A tryptophan on a helix of HicB, a protein from Mycobacteriaceae, is the landmark of the site considered here. Tyrosines, a strand edge and several loops complete the surface, which is met by a minibinder of 93 residues. Every structure is computed, and every statement about binding is inferred from those models rather than measured.

Target sequence: MNHYTYRVAWSPYLGEYVGTCLELPYVRRQGATAQEAMGAIEEAVDWYIASAESSGETLPTPMADRHYSGTIVVRTSPELHSRLAMEAAEQRVSMNQWVVQKLSGRRPSETFGLSGFD

Starting binder: GERVYRVEAEGETFEAPERSLRLDEEFLGQRVFVIIVNGMEFFVTEEMLRDPEVRAQLRGLVRRHPAAALLIKPDGEVEPSREVLEELLRRLQ

Predicted structure:
Amino acid sequence: MNHYTYRVAWSPYLGEYVGTCLELPYVRRQGATAQEAMGAIEEAVDWYIASAESSGETLPTPMADRHYSGTIVVRTSPELHSRLAMEAAEQRVSMNQWVVQKLSGRRPSETFGLSGFD
Amino acid sequence: GERVYRVEAEGETFEAPERSLRLDEEFLGQRVFVIIVNGMEFFVTEEMLRDPEVRAQLRGLVRRHPAAALLIKPDGEVEPSREVLEELLRRLQ
Repeated sequence: MNHYTYRVAWSPYLGEYVGTCLELPYVRRQGATAQEAMGAIEEAVDWYIASAESSGETLPTPMADRHYSGTIVVRTSPELHSRLAMEAAEQRVSMNQWVVQKLSGRRPSETFGLSGFD
Repeated sequence: GERVYRVEAEGETFEAPERSLRLDEEFLGQRVFVIIVNGMEFFVTEEMLRDPEVRAQLRGLVRRHPAAALLIKPDGEVEPSREVLEELLRRLQ
């Protein structure tokens, strides 16, 4: 059993369900039902894995099995870097805390009502 | 009628039928080509080919399967071409 991430979605263009695998994006299959598309993509991925293993070739590590340290290195423009530094200072938080807040998608008003009495 | 799309990779141009470019509109403006391996289809976009890991995987796939070929359409018909597939992958390293 592999730990790859599968998706099945309706395709208006094909008029069918499409099964995909996140780690093997070039492997796609269709089916008239979601269940058929899921079975088809699993079979195609199993074939792909067996093919690679028979030749001793490596496969992508499943994303679900990867270790993530929580450290991200971001390269940005000097202008964005300066803006983030000033914003963090205004909010009285560390640069790291401010960047994490921005990446989470929170806006200043999302955690508190405008009046404060809601 | 089935529509035929012009597919371009690394300065080479070929034509492929719409069924060979399935999910093309889900890729929104990306060229798509199909690699055929023992009747099994693999769908590749230009964006996928920018990923070195994807390129390595595709090179391995082609190496493992001498019958692997890229679908192209000389003279209005789709025809498998291993030579075009190998040239595409060679250009991408």

The tryptophan, Trp47, touches binder residues Val37, Met40, Phe42, Leu61 and His65. The binder's fourth strand makes backbone hydrogen bonds to target Tyr26 and Arg29, while its second helix lies against target Tyr48 and Ser51. Each variant is made from the parent, meaning the best design so far.

## Variant 1: Q57H and G60S

Together, Q57H and G60S in the binder's second helix are expected to reduce affinity. In the parent, Gln57 hydrogen-bonds to target Tyr48 and the Thr58 backbone and rests against Pro60, whereas Gly60 only grazes target Glu57. The variant yields no reliable model of the complex, and this comparison cannot apportion blame between the edits.

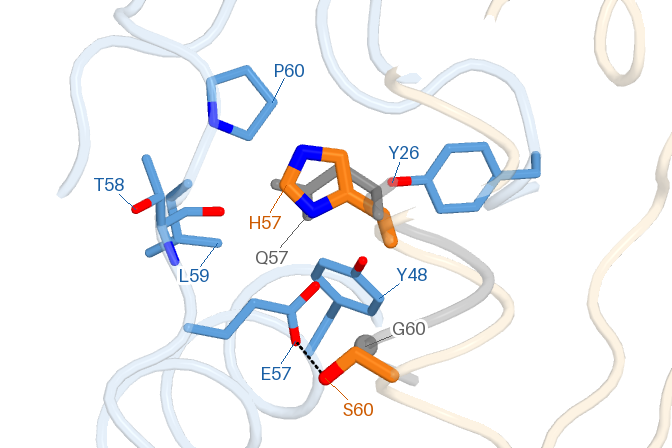
Q57H and G60S, with old side chains in gray, new ones in orange, and target residues including Tyr48, Glu57 and Thr58 in blue. Here and below, any dashes link polar atoms that lie close in one sampled model; only those that persist from model to model count as bonds in the text.

## Variant 2: R64H

R64H, in the same helix, is predicted to be neutral. Binder Arg64 lies along target Ser51, Ala52 and Ser55, hydrogen-bonding to Ser51 and forming a salt bridge with Glu57. Histidine keeps only the Ser55 contact, and binder Gln57 also loses its side-chain hydrogen bonds. The contacts do not explain why these losses are tolerated. The parent is retained.

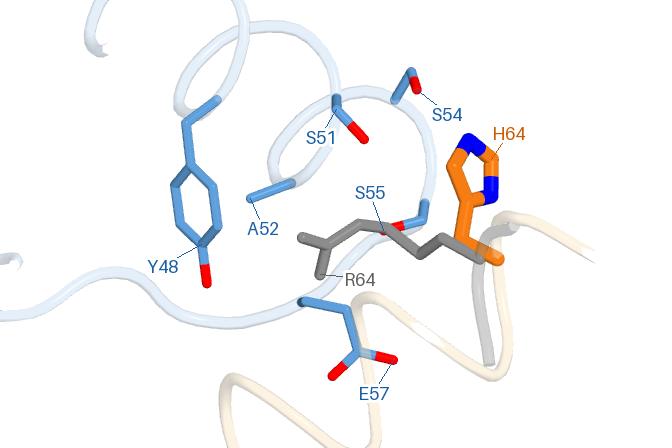
R64H beside target Ser51, Ala52, Ser55 and Glu57.

## Variant 3: Q57W

The edit Q57W is predicted to be deleterious. A bulky indole replaces the slender amide that reaches target Tyr48 and Thr58. It may fit poorly between the target's helix and loop, although no dependable pose is available to show this.

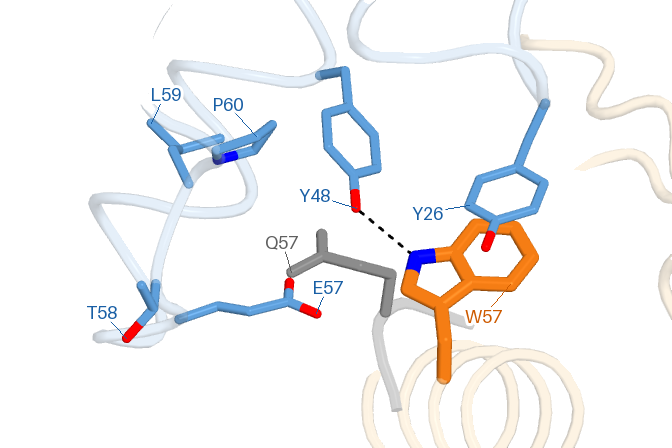
Q57W among target Tyr26, Tyr48, Thr58 and Pro60.

## Variant 4: M48F

Reduced affinity is expected from M48F, in the binder's first helix. Met48 nestles against target Pro25 and Tyr26. Phenylalanine is also hydrophobic, but its rigid ring may follow this loop less well than a flexible chain does. Its placement is uncertain.

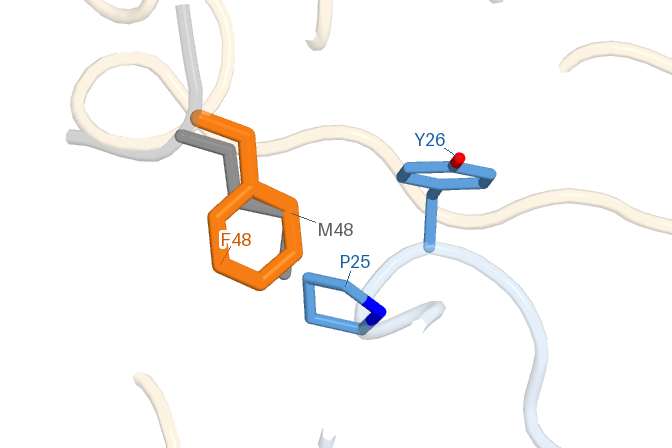
M48F next to target Pro25 and Tyr26.

## Variant 5: L61Q

L61Q, in the second helix, is expected to reduce affinity. Binder Leu61 sits against target Trp47 and Tyr48. The variant cannot be placed with confidence, but a plausible cost is that of stripping water from a polar amide to set it against aromatic rings.

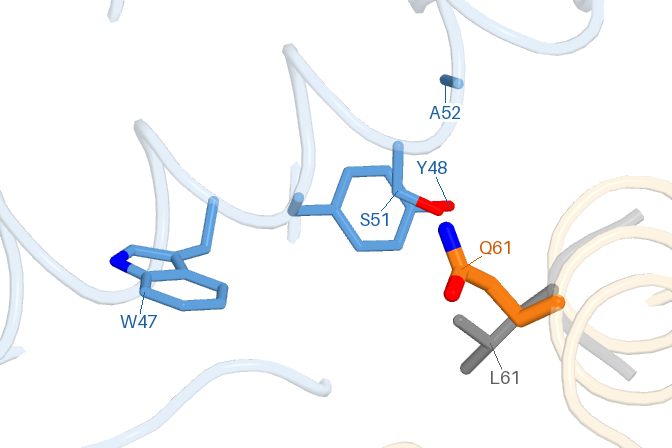
L61Q facing target Trp47, Tyr48, Ser51 and Ala52.

## Variant 6: M48W

The prediction for M48W is deleterious. Methionine's contact with target Pro25 and Tyr26 has no trustworthy counterpart in the new model. As with phenylalanine, the result suggests that added aromatic surface cannot substitute for a pliable fit.

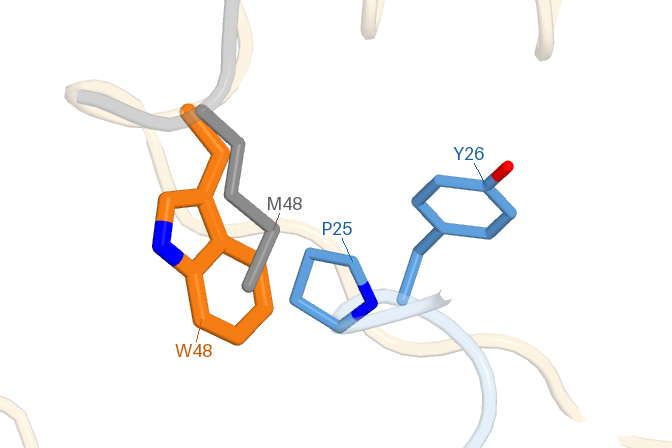
M48W beside target Pro25 and Tyr26.

## Variant 7: Q57H

On its own, Q57H is predicted to be deleterious, so this edit could suffice to explain the first variant. Histidine can donate and accept hydrogen bonds, but its ring may not match glutamine's reach and shape near target Tyr48, Thr58 and Pro60. The bound arrangement again remains unresolved.

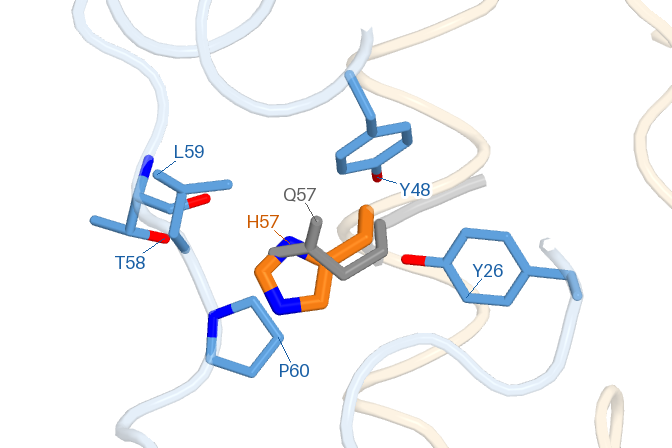
Q57H with target Tyr48, Thr58, Leu59 and Pro60.

## Variant 8: F42V

F42V, on the binder's fourth strand, is expected to reduce affinity. Phe42 spans the site, touching Tyr26 and Val27 on a target loop and Trp47 and Tyr48 on the target helix. Valine is probably too short to bridge these surfaces, though the model is too uncertain to assign it contacts.

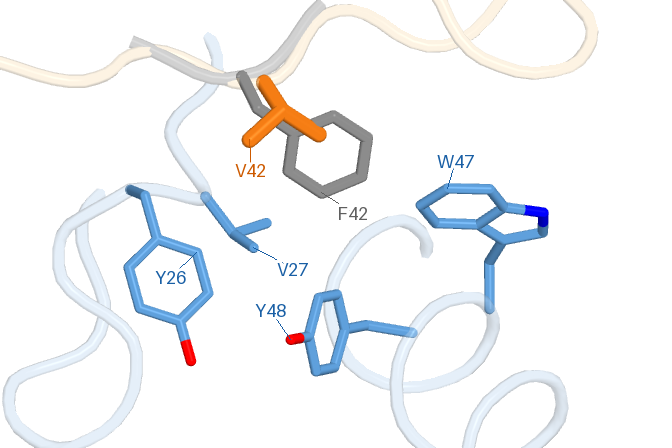
F42V amid target Tyr26, Val27, Trp47 and Tyr48.

## Variant 9: E26D and H65Y

The loop edits E26D and H65Y are jointly predicted to be neutral. The shorter Asp26 gives up the salt bridge to target Arg28. Tyr65 preserves histidine's contact with target Trp47 and its hydrogen bond to Ser51, and adds packing against that serine. Meanwhile binder Leu61 stops packing against Trp47, and binder Arg64 against Ser51. Gains and losses may cancel, and neither edit is kept.

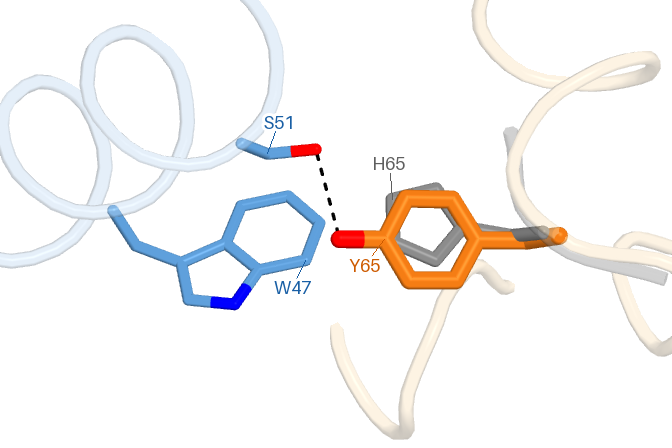
H65Y alongside target Trp47 and Ser51.

## Variant 10: F43R and L61K

Combining F43R with L61K is predicted to be strongly deleterious. Binder Phe43 pairs its backbone with that of target Tyr26 and leans on Arg28, while Leu61 covers target Trp47 and Tyr48. No credible pose emerges. Arginine could be repelled by Arg28, and lysine could bury a charge where even glutamine is disfavored, but their separate shares are unknown.

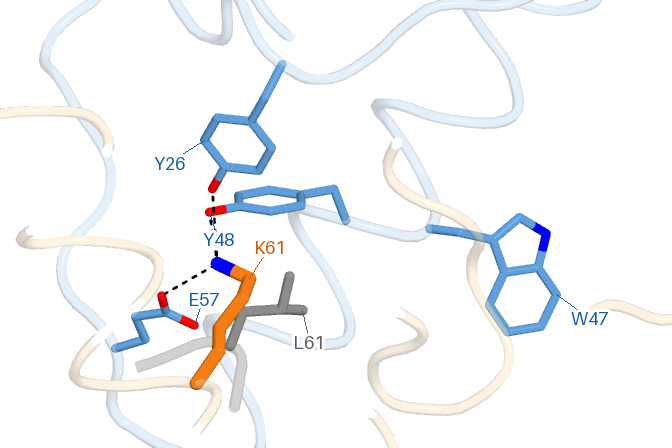
L61K near target Tyr26, Trp47, Tyr48 and Glu57.

## Variant 11: Q57M

With Q57M, affinity is expected to fall. Methionine resembles glutamine in length and flexibility but lacks the amide that bonds to target Tyr48 and Thr58, and the complex is not reliably modelled. Taken with the histidine and tryptophan results, this suggests that both shape and polarity matter here.

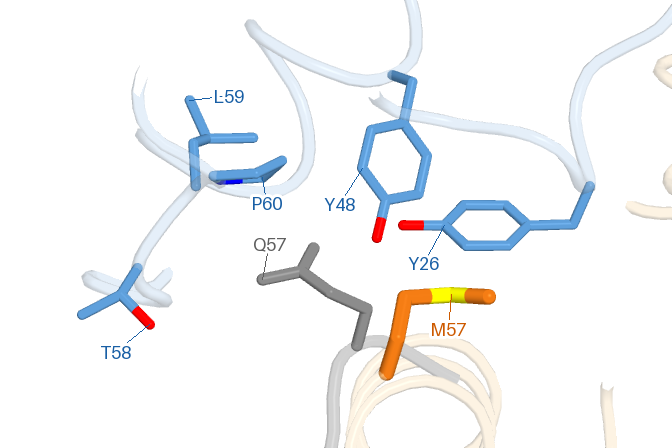
Q57M near target Tyr48, Thr58 and Pro60.

## Variant 12: E25V and G60H

E25V and G60H together are expected to leave affinity about unchanged. In the binder loop, Val25 touches target Tyr13 as glutamate does. On the second helix, His60 makes fuller contact with target Glu57, which loses its salt bridge to binder Arg63. Target Leu14 gains a hydrogen bond from binder Arg22 to its backbone, along with packing from binder Glu26. The exchange brings no clear advantage, and the parent stands.

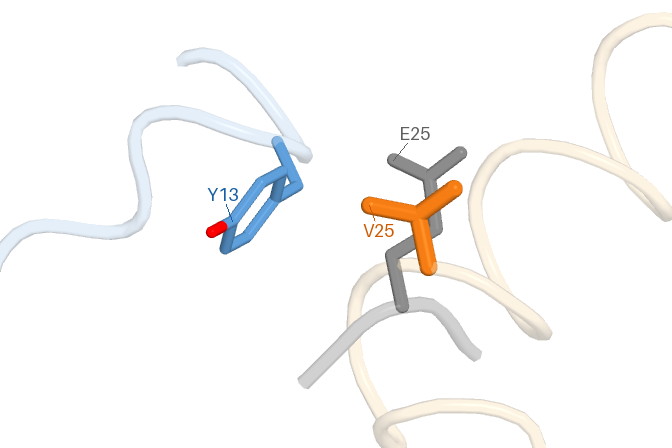
E25V beside target Tyr13.

## Variant 13: M48K

M48K is expected to reduce affinity sharply. Lysine is flexible and unbranched like methionine, but would bring a charge to the contact with target Pro25 and Tyr26. Although its position cannot be established, the series suggests that this spot tolerates charge even less than aromatic bulk.

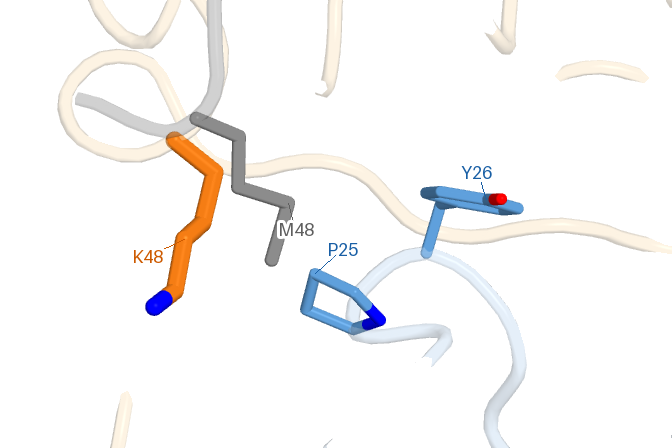
M48K with target Pro25 and Tyr26.

## Variant 14: F27I and E41L

The pair F27I and E41L is predicted to be beneficial. Binder Phe27, in a loop, only brushes target Arg28, whereas Ile27 settles against target Tyr13. On the fourth strand, Leu41 keeps the backbone hydrogen bond to target Arg29, which does not require a glutamate side chain. Binder Asn38 gains contact with target Trp47, while binder Glu26 loses its salt bridge to Arg28.

Better nonpolar packing may be responsible, but neither edit is tested alone. Both are carried forward in the new parent.

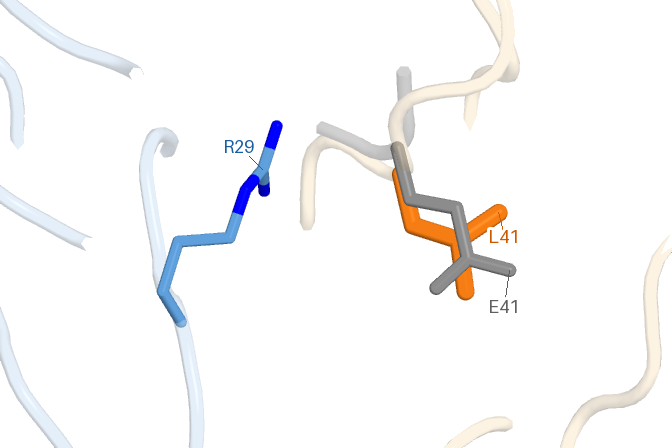
E41L alongside target Arg29.

## Variant 15: R19K and R63H

Against this new parent, R19K with R63H is predicted to be neutral. Binder Arg19, in a loop, touches target Tyr13 and Leu14 and hydrogen-bonds to their backbones, while lysine scarcely reaches Leu14. On the second helix, His63 forfeits arginine's salt bridge to target Glu57. These interactions may contribute little on balance, perhaps because water competes for the polar groups. Neither edit is adopted.

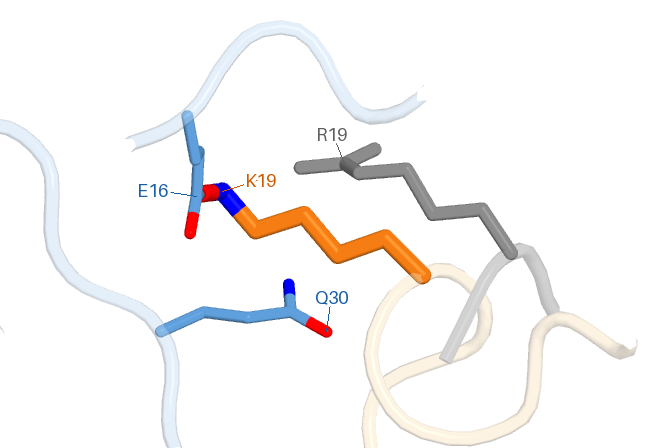
R19K, with the old binder laid onto the new pose, near target Glu16 and Gln30.

## Variant 16: Q30K

The binder loop edit Q30K is expected to enhance affinity greatly. Neither glutamine nor lysine at this position makes a persistent contact with HicB, so the interface changes lie elsewhere. Binder Arg22 gains a backbone hydrogen bond to the target's own Gln30, binder Asp24 comes against target Leu14 and Val18, and binder Ile27 leaves target Tyr13. Lysine may favor a different arrangement of the loop, but the contacts do not reveal how. The edit is kept.

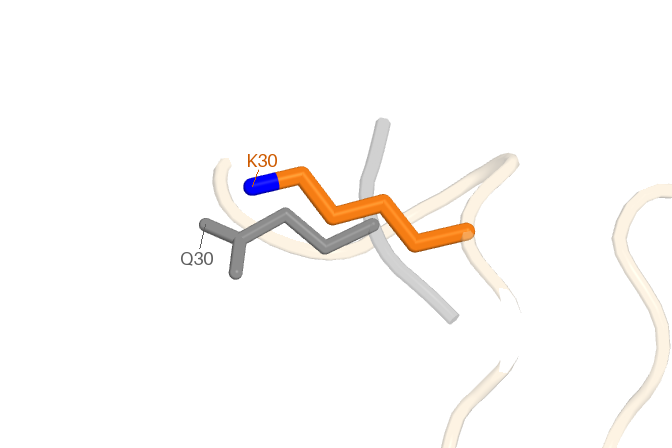
Q30K, with the old binder laid onto the new pose and no target residue close enough to be drawn.

## The resulting design

The best design overall carries F27I, Q30K and E41L, and is expected to have much higher affinity than the starting binder. Its interface is predicted with confidence.

Final binder: GERVYRVEAEGETFEAPERSLRLDEEILGKRVFVIIVNGMLFFVTEEMLRDPEVRAQLRGLVRRHPAAALLIKPDGEVEPSREVLEELLRRLQ

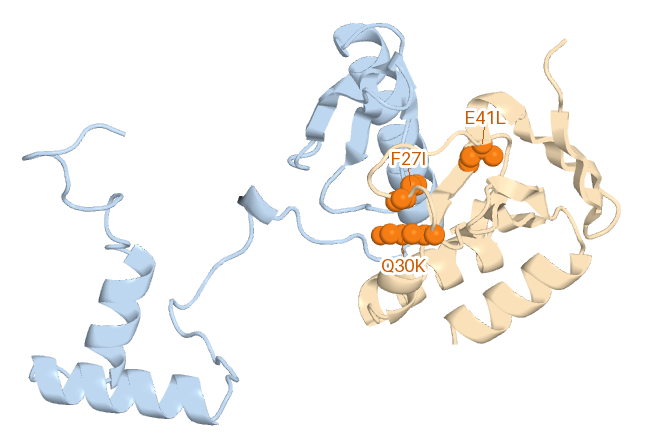
The whole final complex, with the target in pale blue, the binder in pale orange and side chains that differ from the start as orange spheres.

## What HicB asks of a binder

The predictions favor a closely fitted hydrophobic center over target Tyr26, Trp47 and Tyr48. On the binder, this means a large aromatic side chain at 42, a flexible nonpolar methionine at 48 and an aliphatic leucine at 61. Beside them, glutamine at 57 is preferred to histidine, tryptophan and methionine. The backbones of binder residues 41 and 43 align the fourth strand with target Arg29 and Tyr26.

The rim is more permissive, with the edits tried at binder positions 63, 64 and 65 all appearing in variants predicted to be neutral. Both predicted gains include an edit in the binder loop spanning residues 22 to 30. In the final model, this loop carries Ile27 and Lys30, pairs Arg22 with target Glu16, sets Glu25 and Leu28 against target Tyr13, and surrounds target Arg28 with Asp24, Ile27 and a restored Glu26 salt bridge.

The predictions therefore favor keeping this loop, together with Leu41, and preserving the center. They disfavor a small side chain at binder position 42, rings or positive charge at 48, loss of the amide at 57, and polar side chains at 61, especially lysine there combined with arginine at 43.